Interviewer: The target is small ribosomal subunit protein uS2c from Mesostigma viride: MKSVGLEEMMEAGVHFGHQTRGWNPKMSSYIYGNRNGIHLIDLVQTARLLSEACDFLFNAAKEGKEFLFVGTKSQASDIIASEALRAESHYVNQRWLGGMLTNWSTIKTRIRKLKDLEQKEKNGILDTLPKKEAAVLKRQLYKLRKYLSGLQDMKYLPDVVIIVDQKREINAVKECIKLGIPTISLVDTNCDPTLADLPIPANDDAIRSINLLVSKLADAIYEGQRVK

The starting nanobody, numbered sequentially rather than by an antibody scheme, is: EVQLVESGGRLVRTGGSLRLSCAASGRTSDIVNIGWFRQAPGKEREVVAAIFIKIGTAWHADFVKGRFTISRDNAKNTVYLQMNSLKPEDTAVYYCAARPPGYASILLPPYWGQGTQVTVSS

How does it sit?

Designer: Every structure and outcome here is predicted, not measured. Binder CDR2 residues F52, I55, T57 and W59 cover a patch around target F56. CDR3 lies against target I177 and the T194 to D197 stretch, where binder R99 forms a salt bridge with D197.

Interviewer: Any binding penalty from A58M?

Designer: Yes, a predicted penalty. Either side chain at this CDR2 position only grazes target F56. Methionine adds nothing, while binder T57 loses target N59 and E63, and binder I106 loses target D197.

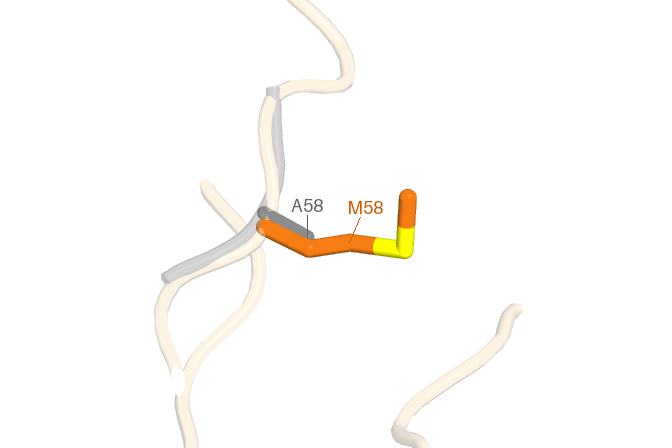
A58M, with the old side chain gray and the new orange; target residues, blue in close-ups, are too distant to appear. Each close-up shows one of several predicted models, with close polar atoms joined by dashes; the text goes by what most predictions agree on, which may be fewer bonds.

Interviewer: Verdict on I55K+R99Y+Y103V?

Designer: Strongly detrimental in the prediction, with no reliable placement. The variant removes binder I55's packing against target K65 and D159 and the R99 salt bridge, but no single replacement can be blamed.

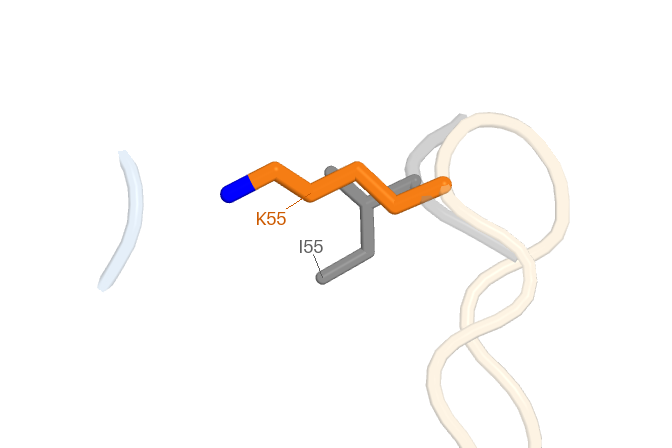
I55K, with the old binder overlaid on the new pose and no target residue nearby.

Interviewer: Does A104I hold on as well as the baseline?

Designer: No, it is predicted to hold less well. This CDR3 alanine touches target I177 and L195; isoleucine keeps both and adds T194. However, binder D62 now approaches target D55, a like charge, so the bulk may shift the fit.

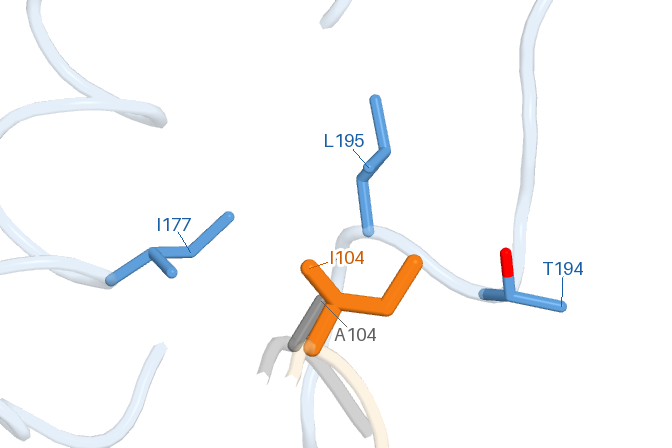
A104I beside target I177, T194 and L195.

Interviewer: Does A104P retain, exceed or fall short of baseline binding?

Designer: It retains it, as modelled. Proline keeps target L195 but not I177, and binder S105 gains a hydrogen bond to target T194's backbone. Contacts lost by binder T57 and I106 may offset that. The baseline stays.

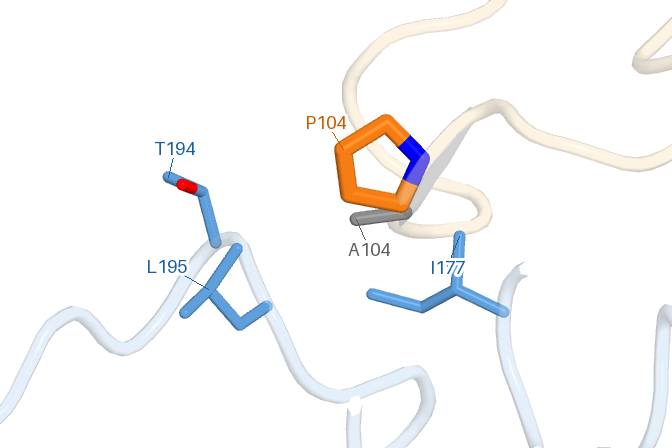
A104P beside target I177, T194 and L195.

Interviewer: Any penalty from I55M?

Designer: Yes, a computed one. Methionine keeps the backbone hydrogen bond to target K65 and trades D159 for F56, V160 and P182, while binder T57 loses target N59. Branched isoleucine may fit better than a flexible chain.

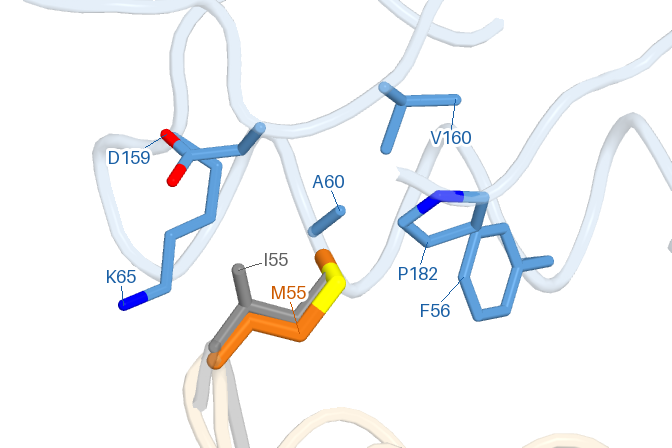
I55M among target F56, A60, K65, D159, V160 and P182.

Interviewer: Verdict on V32S?

Designer: Detrimental, by prediction. This CDR1 valine rests on target G180, whereas serine finds no lasting partner, and binder A104 loses target I177 and L195. Valine's nonpolar contact may help seat CDR3.

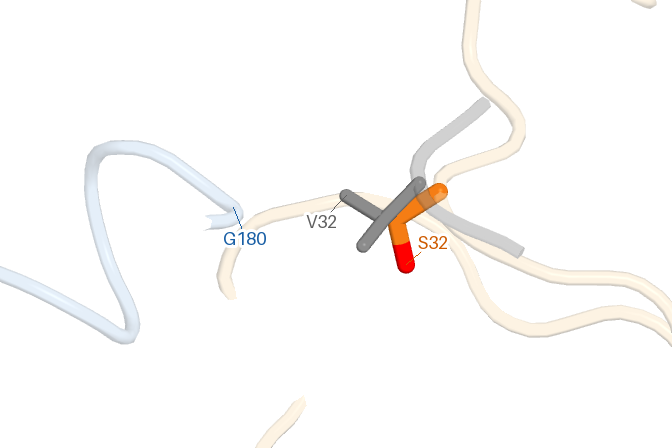
V32S beside target G180.

Interviewer: Does V32N+G102W+Y103D hold on as well?

Designer: No, predicted binding is far worse, and its placement is uncertain. Binder G102 normally shares a backbone hydrogen bond with target I177. Tryptophan might obstruct that approach, though valine's packing is also removed and a charge added.

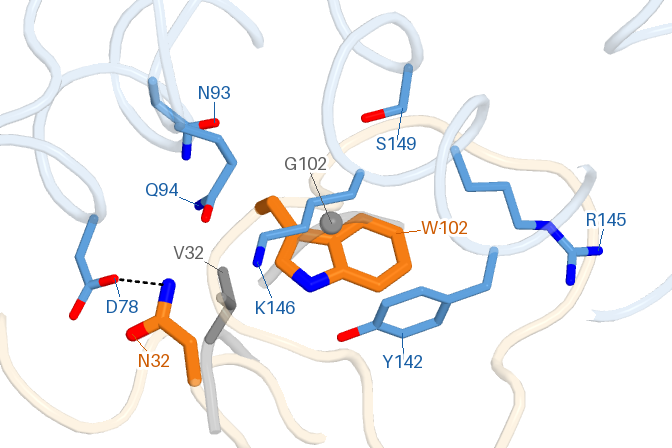
G102W and V32N, old binder overlaid on the new pose, near target residues including N93, Y142 and R145.

Interviewer: Does A104L match, exceed or fall short of the baseline?

Designer: It falls short in the prediction. Leucine loses target I177 and only brushes T194 and L195, although binder S105 gains contacts. Together with isoleucine, this suggests limited room at 104.

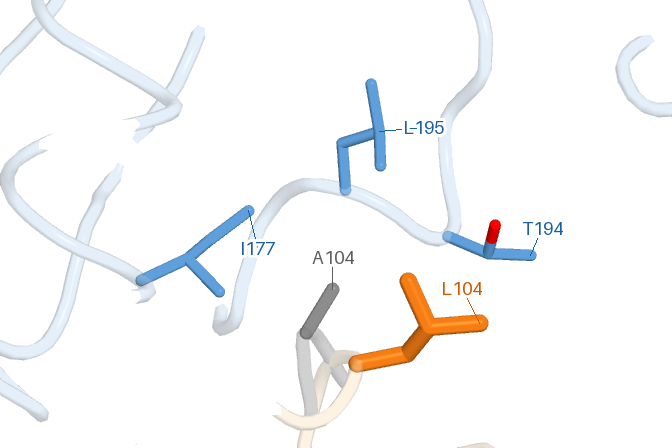
A104L beside target I177, T194 and L195.

Interviewer: Any penalty from S105H?

Designer: None; it brings a slight predicted bonus and becomes the baseline. Serine in CDR3 packs against target T194 and histidine merely skims it, so the contacts don't explain the gain.

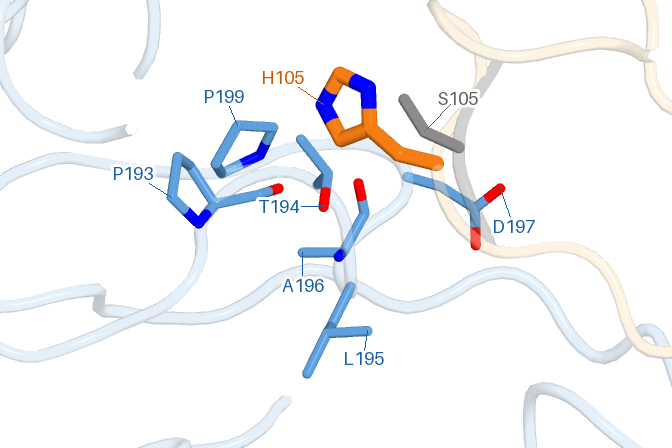
S105H beside target P193 to D197 and P199.

Interviewer: Verdict on T57I+P101A+L108V?

Designer: Beneficial, as computed, and all three carry forward. Isoleucine gives up target N59 and threonine's hydrogen bond to E63, but packs against F56, A60, E63 and K65, whose carbon-rich portions may suit it. Binder 101 stays in glancing contact, and 108 has no steady partner just before or after. Credit cannot be divided.

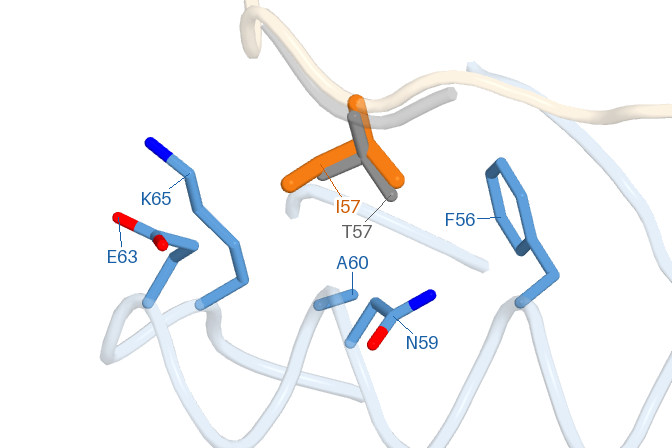
T57I among target F56, N59, A60, E63 and K65.

Interviewer: Does R99N+A104R hold on as well?

Designer: No, it is expected to hold far less well. Binder N99 loses the salt bridge to target D197. Binder R104 takes it over and hydrogen-bonds to the backbones of target C176 and I181, but binder G102's bond to target I177 disappears. Relocating the charge may distort CDR3.

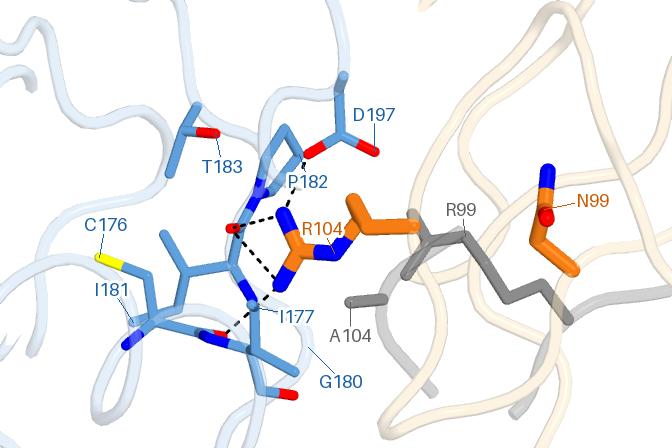
A104R and R99N near target residues including C176, I177, I181 and D197.

Interviewer: Does A104P+H105S retain, exceed or fall short of baseline binding?

Designer: It exceeds it in the prediction and becomes the baseline. Position 104 switches from target I177 to L195. The restored serine hydrogen-bonds to target T194's backbone and packs against A196 and D197. Binder I106 gains a backbone hydrogen bond to target D197, while binder L107 and V108 reach target P199 and T194. Proline may stiffen the loop usefully, but it was neutral beside serine earlier, so the benefit seems to depend on the intervening replacements.

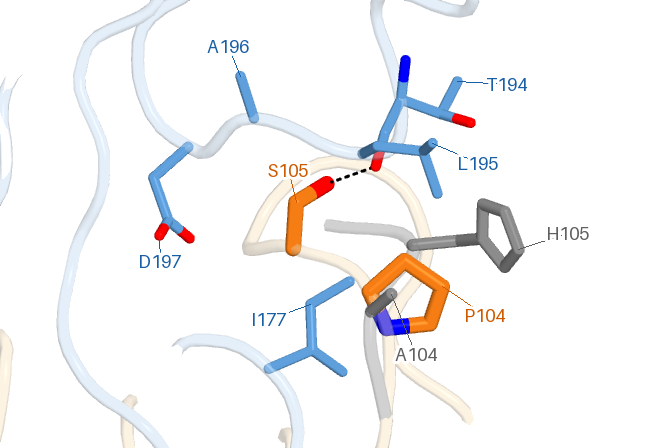
H105S and A104P, old binder overlaid on the new pose, beside target I177 and T194 to D197.

Interviewer: Any penalty from N33S?

Designer: None; it's a predicted bonus, and it is kept. This CDR1 asparagine grazes target D197, while serine makes no steady contact. A smaller residue might ease crowding, but no new contact explains the result.

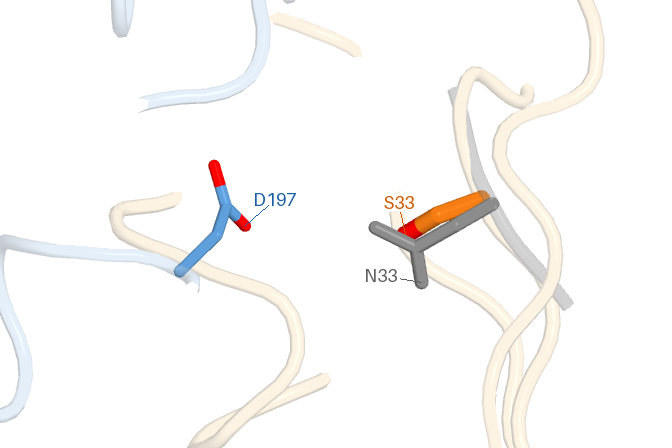
N33S near target D197.

Interviewer: Verdict on I57F+R99Y+V108Q?

Designer: Strongly detrimental as modelled, with no trustworthy pose. Tyrosine cannot supply arginine's charge to target D197, phenylalanine may crowd the patch around target F56, and glutamine replaces a nonpolar contact with target T194. Any could contribute.

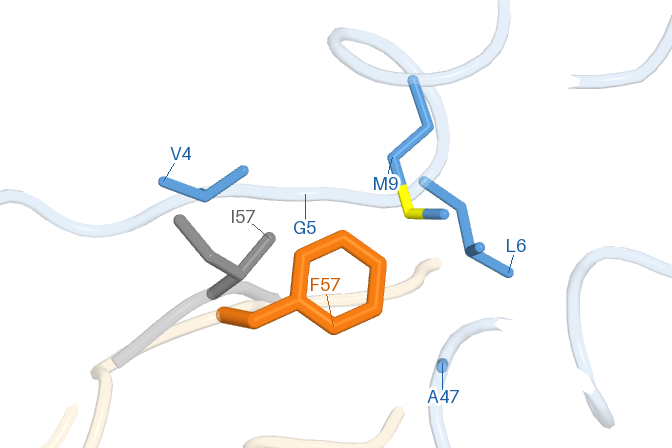
I57F, old binder overlaid on the new pose, near target V4, G5, L6, M9 and A47.

Interviewer: Does I55N+G102Q+L107Y hold on as well?

Designer: No, its predicted hold is far weaker. Binder N55 keeps the backbone bond to target K65 but swaps packing for a hydrogen bond to D159's backbone. Binder Q102 loses the bond to target I177, and binder Y107 only brushes target P199 and nearby residues. The effects aren't separable.

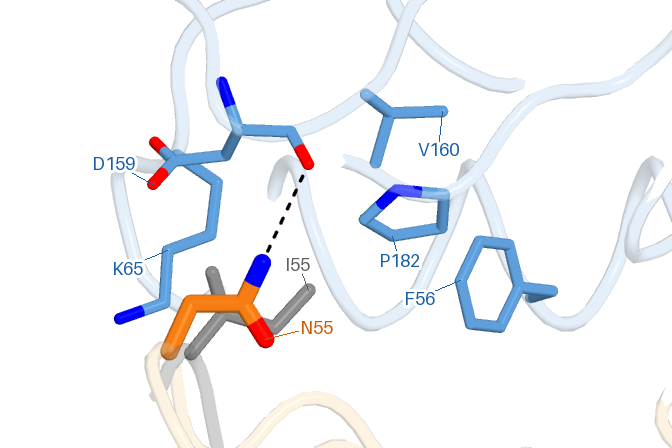
I55N among target F56, K65, D159, V160 and P182.

Interviewer: Which design is best overall?

Designer: The one carrying N33S+T57I+P101A+A104P+L108V, predicted to bind far better than the start, with a confidently modelled interface: EVQLVESGGRLVRTGGSLRLSCAASGRTSDIVSIGWFRQAPGKEREVVAAIFIKIGIAWHADFVKGRFTISRDNAKNTVYLQMNSLKPEDTAVYYCAARPAGYPSILVPPYWGQGTQVTVSS

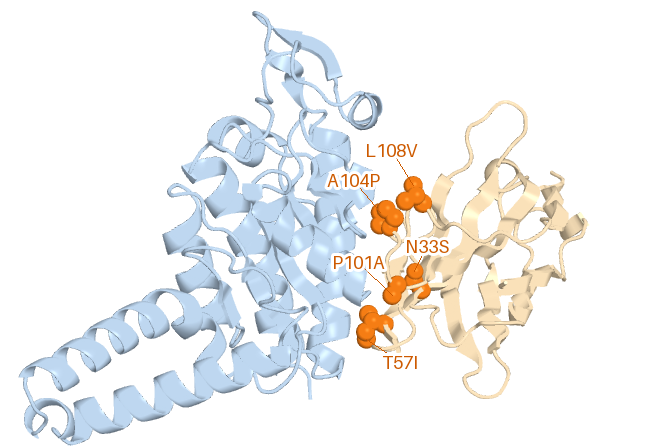
The final complex, target pale blue and binder pale orange, with side chains that differ from the start as orange spheres.

Interviewer: What does this target want from a binder?

Designer: The predictions favor a nonpolar CDR2 around target F56, with aromatic F52 and W59 and isoleucines at 55 and 57. They favor valine at binder 32 against target G180, with a small serine at 33. The best design keeps salt bridges from binder R99 to target D197 and binder K65 to target D55.

In CDR3, they favor a close backbone approach: binder G102 against target I177, then compact P104 and hydrogen-bonding S105 and aliphatic residues at 106 to 108 along target T194 to P199.

They disfavor bulk at binder 104, methionine at 55 or 58, and serine at 32. Every variant replacing R99 or G102 fares far worse, though always alongside other replacements.